Client: A lone tyrosine sits among the many glutamates of this mostly helical site. The target is a TetR/AcrR family regulator from Neptunomonas, the transcriptional repressor for the nem operon.

Its sequence is: MNQGRRPEHSRQQVLEKGMELFNQQGYHGTGLTAILKACQVSKGSFYNFFGSKEEFAVEIIDHYHSIECERWEVEFSKLNCPQFEKMRVMLEREIQEFESEKEHFGCLIANLSGELGNASHAFKEAIRRSTSDVLQAIEKDFQQCQVDGDLRNDLSAQQLAHLFWDSWQGALLRMKVESSTAPLRELLDLYWNHILPPLNGKKTHV

The starting minibinder, 72 residues long, is: DKKIYLIFFRLFFMRKARRAKRLVPEEDREKVLEEVREVYRVLALLKGFSEEETDRVLDSFSAEARKILYSS

Structure prediction before any mutation:
């Protein structure tokens, strides 16, 4: 049964709803039928818009990631403090975002990463690209913090970035299991107060 | 083309409004809304939207966000 189709408007509605459902229920937990029903679009129209559920998910992942990275940069650039503290402020804001949405624990990319076991190659590759971009961005930020003398310099920025990212993923998982942001807040405090600063409390230059 | 960015901007803008309704005291919500508006203004201009189109779109987003912020 064909329901009130308007090409640009219907596509926008499907993208918005699909993103919400994927974040709430995951990729495998979100059936195509549920998306079509929620948006009142035909299966034919969906395939004309996106090609497949997989391509639809890849489009959501890529645009979500791109826009969130740009938002981060804009917000980051508006802060008036040393770069090391800018990062802490931004991460505190991310934790507050998690706290404000009880139905959406964690970030979309982290949630979808947990579903990679049965995911298609295109889906896994989209996640891999997003993860690589984030790791490189953290590394660059940590390199600048080492230049500023605010970050320990006995380990490389890459090593610290990977350690922090992996720790953050573990804390995101615990947040979901415990229904609490405490793991993220404890991790942030541990890293910024004890793990990342220069040893012996002295500011150093790289 | 660039219209896809408006889809995601709207989605994220409304997420910020819902966060503010939950976590921000009522007297501070307009200030937060203006801060959010400025972030998405910069993003829209970076994506090549004109200032006129950007203002029109963000006025629409702000109106929708206020419905969220001040609903019971």
């Amino acid at each position: 049964m064909n329901q009130g189709r308007r090409p640009e408007h219907s596509r926008q509605q499907v993208l918005e709803k699909g993103m919400e459902l994927f974040n709430q229920q995951g990729y495998h937990g979100t059936g195509l039928t549920a998306i079509l029903k929620a948006c009142q679009v035909s299966k034919g129209s969906f395939y004309n818009f996106f090609g497949s559920k997989e391509e639809f998910a890849v489009e959501i992942i890529d645009h979500y990631h791109s826009i969130e990275c740009e938002r981060w940069e804009v917000e980051f650039s508006k802060l008036n403090c040393p770069q090391f503290e800018k990062m802490r402020v931004m991460l505190e804001r991310e934790i507050q975002e998690f706290e404000s949405e009880k139905e959406h624990f964690g970030c979309l990319i982290a949630n979808l990463s947990g579903e990679l076991g049965n995911a298609s190659h295109a889906f896994k590759e989209a996640i891999r690209r997003s993860t690589s971009d984030v790791l490189q961005a953290i590394e660059k930020d940590f390199q600048q913090c080492q230049v500023d003398g605010d970050l320990r310099n006995d380990l490389s920025a890459q090593q610290l970035a990977h350690l922090f990212w992996d720790s953050w993923q573990g804390a995101l998982l615990r947040m979901k299991v415990e229904s609490s942001t405490a793991p993220l807040r404890e991790l942030l405090d541990l890293y910024w107060n004890h793990i990342l600063p220069p040893l012996n409390g002295k500011k150093t230059h790289v | 083309d660039k219209k896809i960015y408006l889809i995601f901007f709207r989605l994220f803008f409304m997420r910020k409004a819902r966060r503010a309704k939950r976590l921000v005291p009522e007297e501070d919500r307009e200030k937060v809304l203006e801060e959010v508006r400025e972030v998405y203004r910069v993003l829209a201009l970076l994506k090549g939207f004109s200032e006129e189109e950007t203002d029109r779109v963000l006025d629409s987003f702000s109106a929708e966000a206020r419905k969220i912020l001040y609903s019971s």

Consultant: All structures and binding outcomes here are computed predictions, not assay measurements. Each trial makes replacements in the incumbent, the best binder so far.

Client: Rate R to Y at position 10 together with V to W at position 39.

Consultant: Very harmful, most likely. In the starting design, R10 on the binder's first helix forms a salt bridge with target E16, and V39 on its second rests against target V74 and E75. The variant has no reliable pose. Lost charge pairing or excess bulk could be responsible, and the start remains the incumbent.

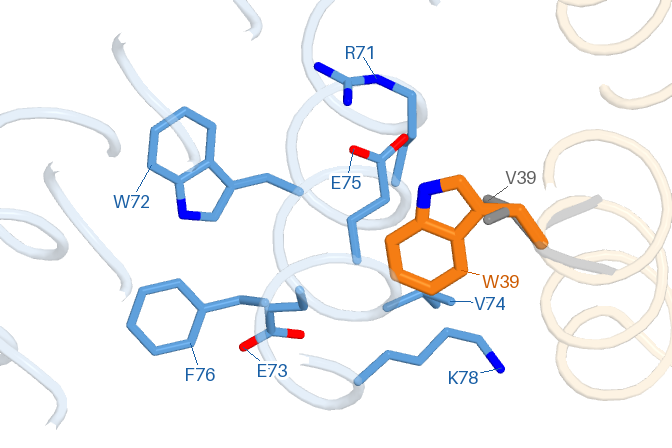
V to W at position 39, overlaid on the earlier pose near target V74, E75 and K78, with the old side chain gray, the new orange and target residues blue. These views use one predicted model apiece and draw its polar contacts as dashes; the discussion ignores those that don't recur across predictions.

Client: Is binding better after V to N at position 39 alone, or not?

Consultant: Not better; it is predicted to be worse. The model cannot place this variant with confidence either. Valine's compact, nonpolar side chain may suit the surface at target V74 and E75 better than a polar amide does.

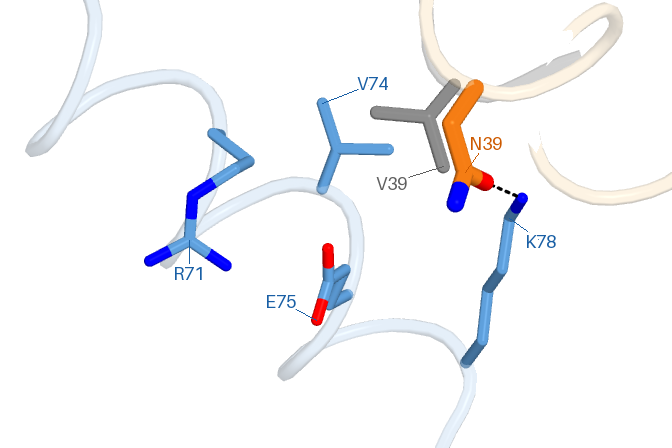
V to N at position 39, with target R71, V74, E75 and K78.

Client: Explain what L to Q at position 46 does to binding.

Consultant: It enhances predicted binding, and the variant becomes the incumbent. Binder L46 only grazes target V74, and glutamine finds no lasting partner, so local contacts do not explain the gain. Elsewhere, binder L11 reaches target F105, and binder R15 pairs with target E68 while approaching the target's similarly charged R71.

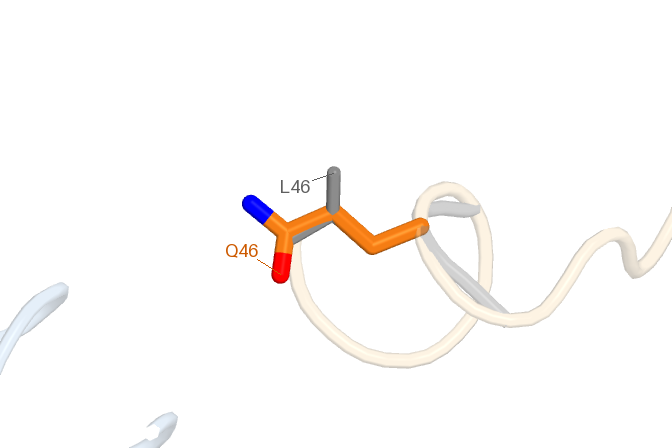
L to Q at position 46, the old binder overlaid on the new pose, with no target residue near enough to draw.

Client: Would one anticipate weaker predicted binding with K to Q at position 16 and R to H at position 22?

Consultant: No; better binding is predicted, and both carry forward. Binder K16 pairs with target E75 and E97 but lies near the target's positive R71. Glutamine hydrogen-bonds to E97 without that repulsion. Binder H22 settles against target S100, whereas arginine only brushes target E99. Charge relief is a plausible cause, though either replacement may contribute.

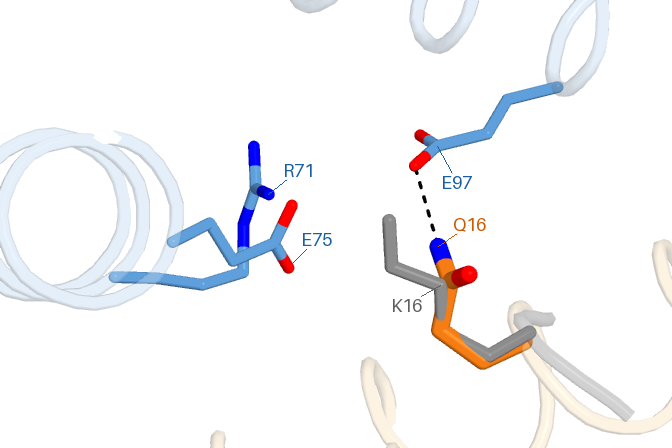
K to Q at position 16, with target R71, E75 and E97.

Client: How should F to S at position 9 rank against the incumbent?

Consultant: Below it in predicted binding. Binder F9 lies against target I67, which serine hardly reaches, and binder V39 also loses touch with target K78. The large ring probably helps by shielding the hydrophobic isoleucine from water.

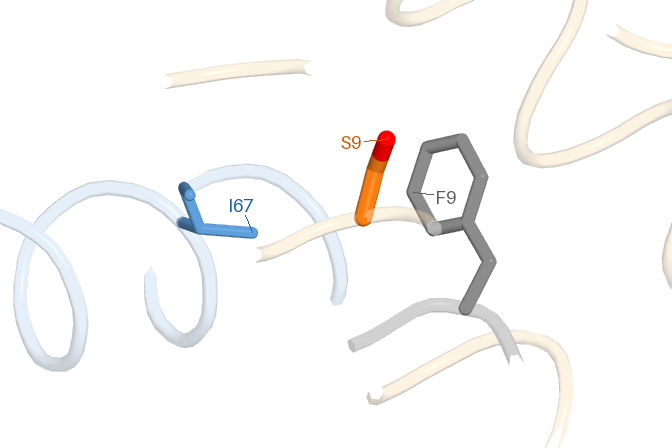
F to S at position 9, with target I67.

Client: Rate R to H at position 15 combined with Q to K at position 16.

Consultant: Strongly harmful, most likely. Binder R15 skims target Y64 and E101, while histidine holds no contact. Lysine restores the salt bridge to target E97, and binder R19 gains one there too, but R19 leaves target Q96 and binder R18 loses its pairing with E101. New salt bridges apparently need not compensate for disrupted neighbors.

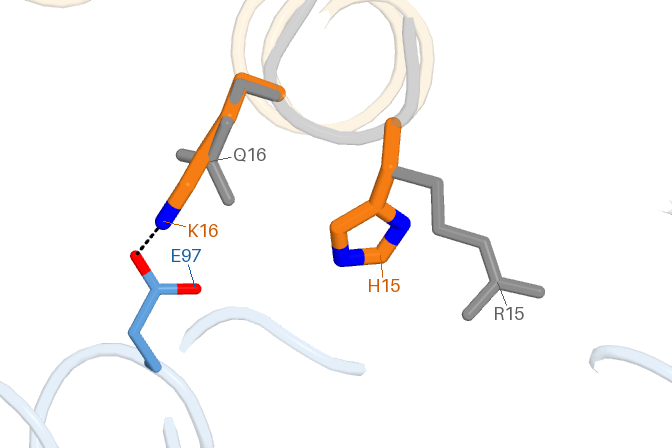
R to H at position 15 and Q to K at position 16, the old binder overlaid on the new pose, with target E97.

Client: Is binding better after I to Y at position 7 and F to M at position 8?

Consultant: No, the prediction is worse. Binder position 7 still meets target E16, and position 8 still meets target M19, H63, Y64 and I67. Unchanged partners leave the decline unexplained, although flexible methionine might fill that space less snugly than a flat ring.

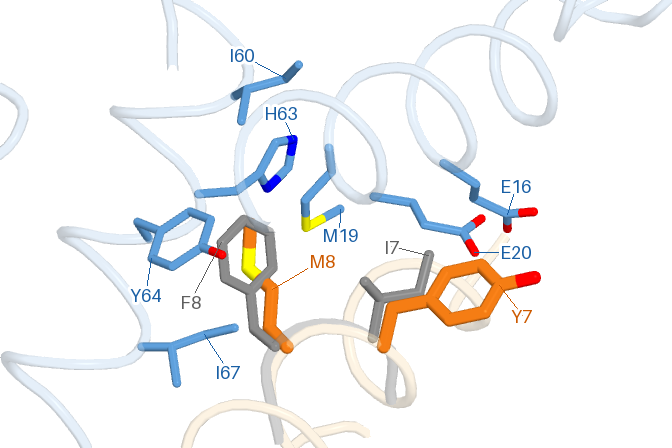
I to Y at position 7 and F to M at position 8, with target E16, M19, H63, Y64 and I67.

Client: Explain the effect of F to Y at position 12 plus R to P at position 19.

Consultant: They severely impair predicted binding. In the incumbent, F12 sits against target Y64, I67 and E68, and R19 hydrogen-bonds to target Q96. No dependable pose emerges for the variant. Proline lacks the backbone hydrogen that helices rely on and may distort this one, but tyrosine's added hydroxyl could also be costly.

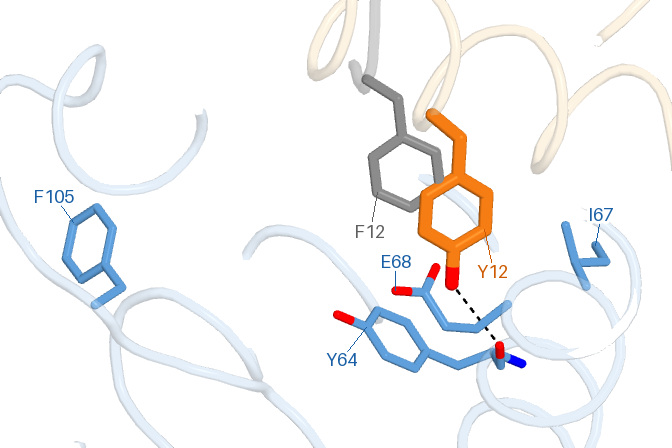
F to Y at position 12, with target Y64, I67, E68 and F105.

Client: Would one anticipate weaker modelled binding from Y to F at position 5 and R to V at position 18?

Consultant: Yes, binding is predicted to be much weaker. Either ring at position 5 contacts target I67, though binder F9 now loses that contact. Short, uncharged valine gives up the salt bridge from binder R18 to target E101. That loss may matter even though binder R15 takes up the pairing, but the replacements are not separated here.

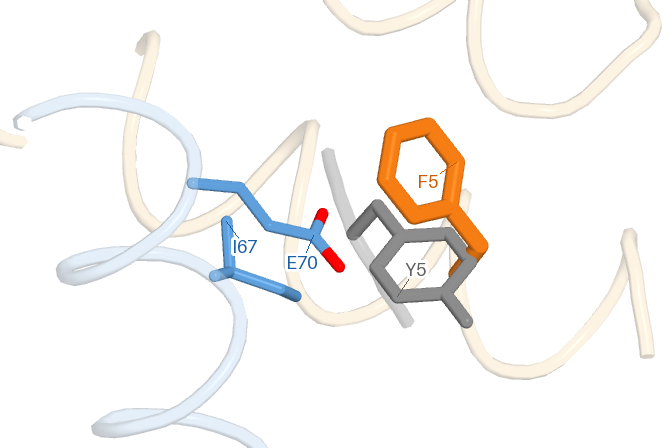
Y to F at position 5, with target I67 and E70.

Client: Where does I to V at position 4 with F to E at position 12 rank?

Consultant: Far below the incumbent, as modelled. Beforehand, binder I4 touches target L15 and H63, and binder F12 covers target Y64, I67 and E68. Afterward the placement is uncertain. Glutamate would put a negative charge beside E68 and remove a hydrophobic ring, which makes it a chemical suspect.

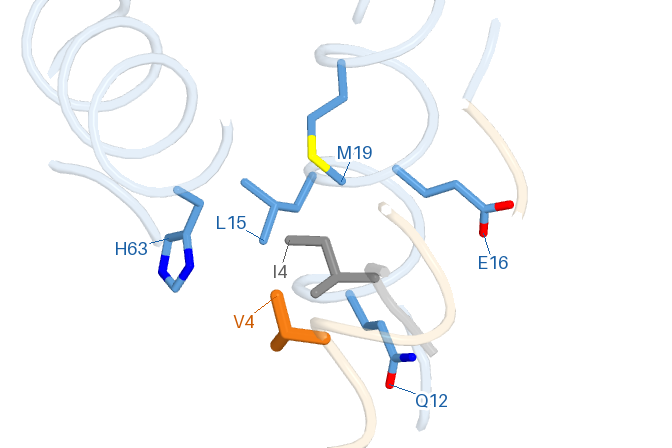
I to V at position 4, with target Q12, L15 and H63.

Client: Rate I to V at position 7 alongside Q to R at position 46.

Consultant: Beneficial, most likely, and this is the new incumbent. Valine keeps the contact with target E16 and adds target Q12. Binder Q46 scarcely reaches target V74, whereas arginine forms a salt bridge with target E73, a natural partner for a long, positive side chain. Binder L11 also gains target Y64, and binder R15 gains target E97. The credit belongs to the pair.

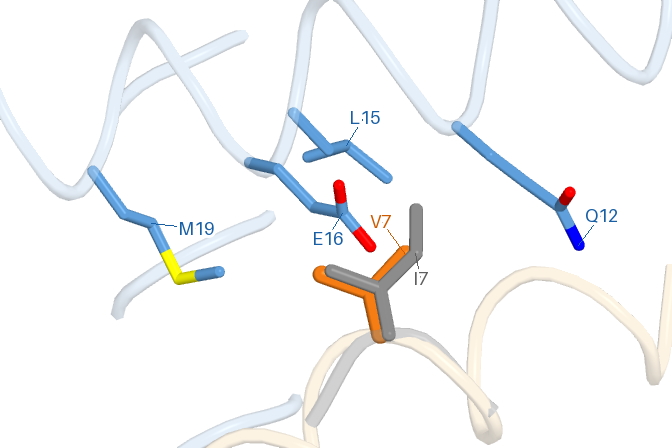
I to V at position 7, the old binder overlaid on the new pose, with target Q12, L15, E16 and M19.

Client: Is binding better after V to Y at position 7 and F to Y at position 8, or not?

Consultant: Not better; it is computed to be far worse. Binder position 7 keeps target E16 but loses Q12, and position 8 keeps target M19, H63 and I67 but loses Y64. Binder Y5, L11 and R18 shed contacts too. The larger, more polar side chains may keep the helix from seating closely.

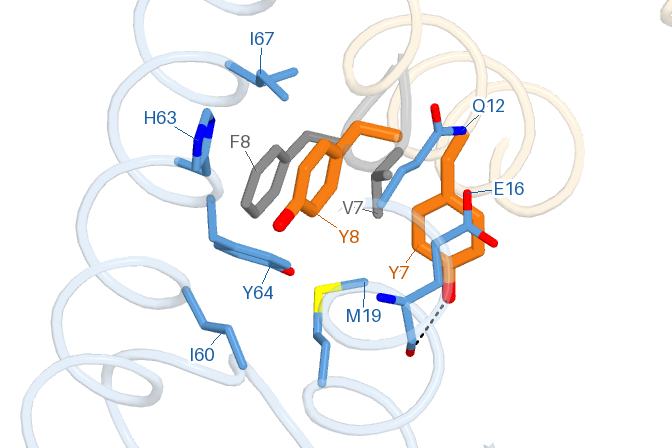
V to Y at position 7 and F to Y at position 8, with target Q12, E16, M19, H63, Y64 and I67.

Client: Explain what K to R at position 3 and Q to Y at position 16 do.

Consultant: They greatly impair modelled binding. Binder K3 has a salt bridge to target E8 and a backbone hydrogen bond with target Q12, while arginine merely grazes Q12. Tyrosine drops the hydrogen bond to target E97 and finds no substitute. Binder R18 also parts from target E101, so several polar losses may add up.

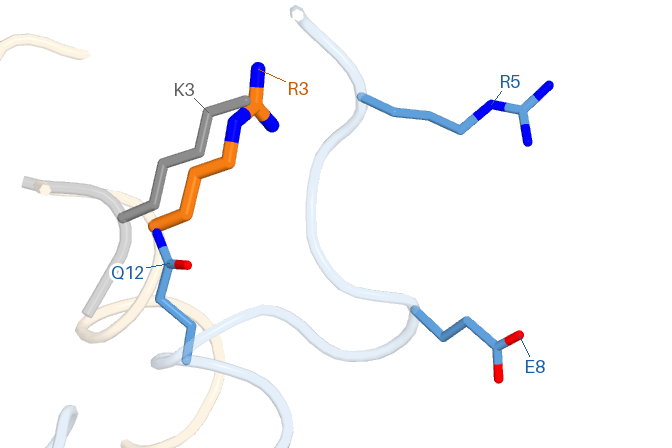
K to R at position 3, with target R5, E8 and Q12.

Client: Would one anticipate weaker predicted binding from Q to M at position 16 by itself?

Consultant: Yes, binding is expected to be far weaker. Methionine is about glutamine's size but cannot donate the hydrogen bond to target E97, and it only brushes target E75. Binder R19 also loses its hydrogen bond to target Q96. Since this replacement stands alone, it suggests that the amide itself matters.

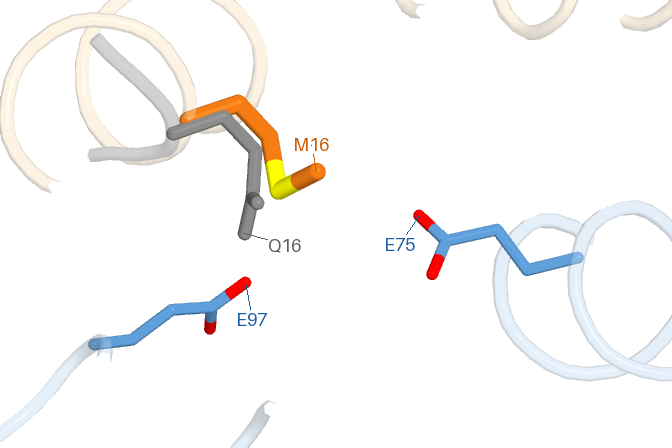
Q to M at position 16, with target E75 and E97.

Client: How should I to V at position 4 with L to H at position 11 be ranked?

Consultant: Above the incumbent in predicted binding, so both are kept. Binder position 4 shifts from target L15 to H63, and position 11 from target Y64 to M19. These exchanges do not clearly explain the gain. Valine's presence here does hint that glutamate at position 12 is the trouble in the earlier pairing.

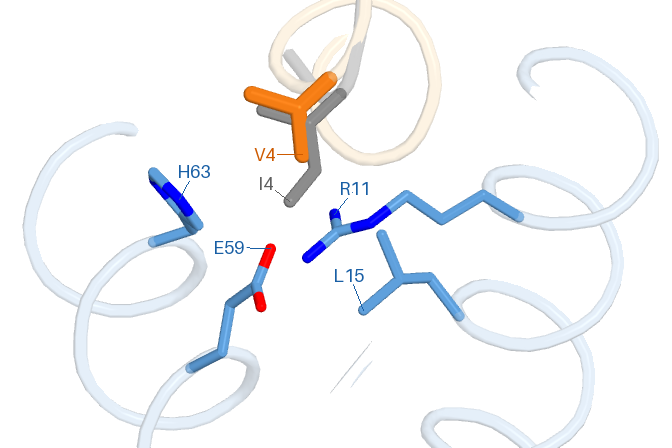
I to V at position 4, with target R11, L15, E59 and H63.

Client: Rate L to V at position 23 plus K to A at position 47.

Consultant: Neutral, most likely, so the incumbent stays. Valine contacts target Q96 just as leucine does. Alanine removes the salt bridge from binder K47 to target E70. That bridge may be worth little, or new contacts, such as binder H22 with target E99, may offset its loss.

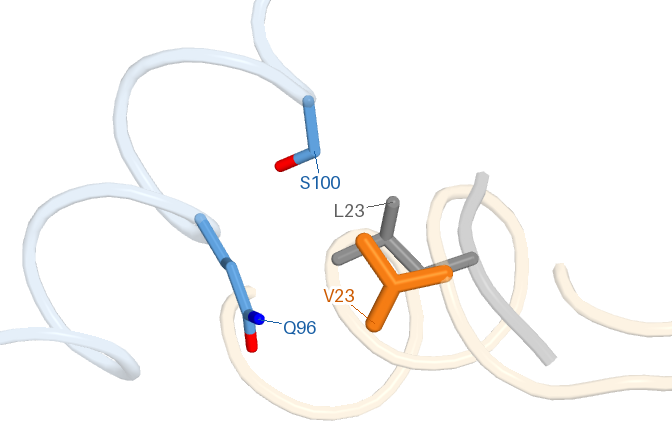
L to V at position 23, with target Q96 and S100.

Client: Is binding better after R to N at both positions 15 and 18?

Consultant: No, it is expected to be worse. By now binder R15 hydrogen-bonds to target Y64 and pairs with target E94 and E97, while binder R18 pairs with target E101. The asparagines only skim target E97 and S100, respectively. They probably lack the reach and charge for this acidic patch.

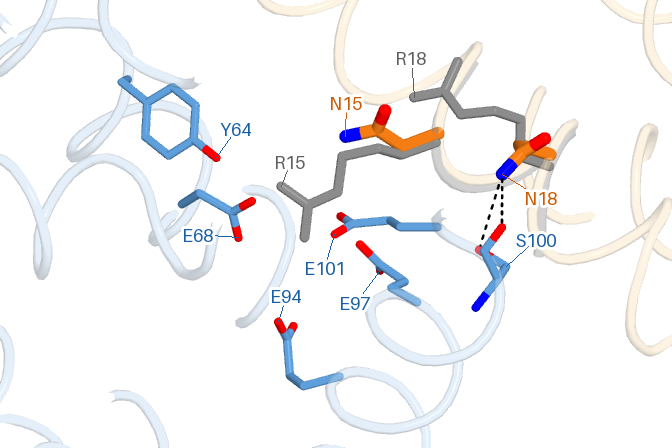
R to N at positions 15 and 18, with target Y64, E94, E97, S100 and E101.

Client: Explain what F to A at position 9 does to binding.

Consultant: It impairs predicted binding. Alanine retains only a faint contact with target I67, and binder Y5 slips off target H63. Since nonpolar alanine and polar serine both fall short, the missing ring is a likelier cause than polarity.

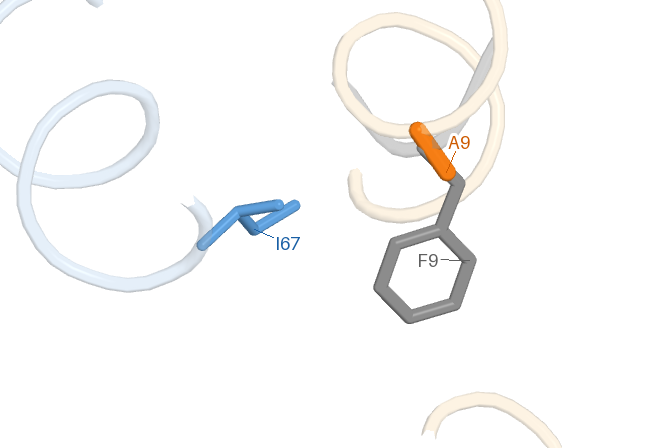
F to A at position 9, with target I67.

Client: Which design is best overall?

Consultant: The one carrying V4, V7, H11, Q16, H22 and R46. It is predicted to bind far better than the start, with a confidently modelled interface.

Its sequence is: DKKVYLVFFRHFFMRQARRAKHLVPEEDREKVLEEVREVYRVLALRKGFSEEETDRVLDSFSAEARKILYSS

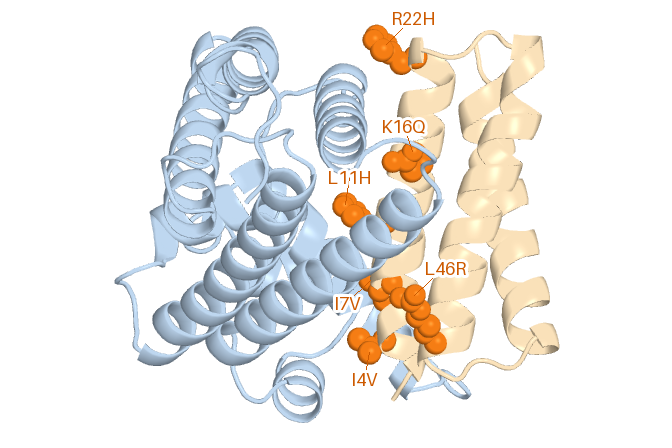
The whole final complex, target pale blue and binder pale orange, with side chains that differ from the start as orange spheres.

Client: What does this target want from a binder?

Consultant: The predictions favor an aromatic face on the first helix, with binder Y5, F8, F9 and F12 gathered around target H63, Y64 and I67. The evidence is most direct for F9. Beside them, binder V4, V7 and H11 fit, though each arrives in a paired change.

Farther along, they favor a neutral hydrogen-bond donor, glutamine, at position 16, near target E97 and R71. Long, positive arginines at 15 and 18 reach target E94, E97 and E101, while binder R19 and H22 meet target Q96 and S100. On the second helix, nonpolar V39, V42 and L43 surround target V74, and R46 pairs with target E73. Binder K47 appears more dispensable.

The predictions disfavor small residues at position 9, methionine at 16 and asparagine at 39. Less certainly, because the evidence comes from pairs, they also argue against tyrosine at 7, tryptophan at 39, proline within the first helix, and giving up the binder's phenylalanines at 8 and 12 or its arginines facing target glutamates.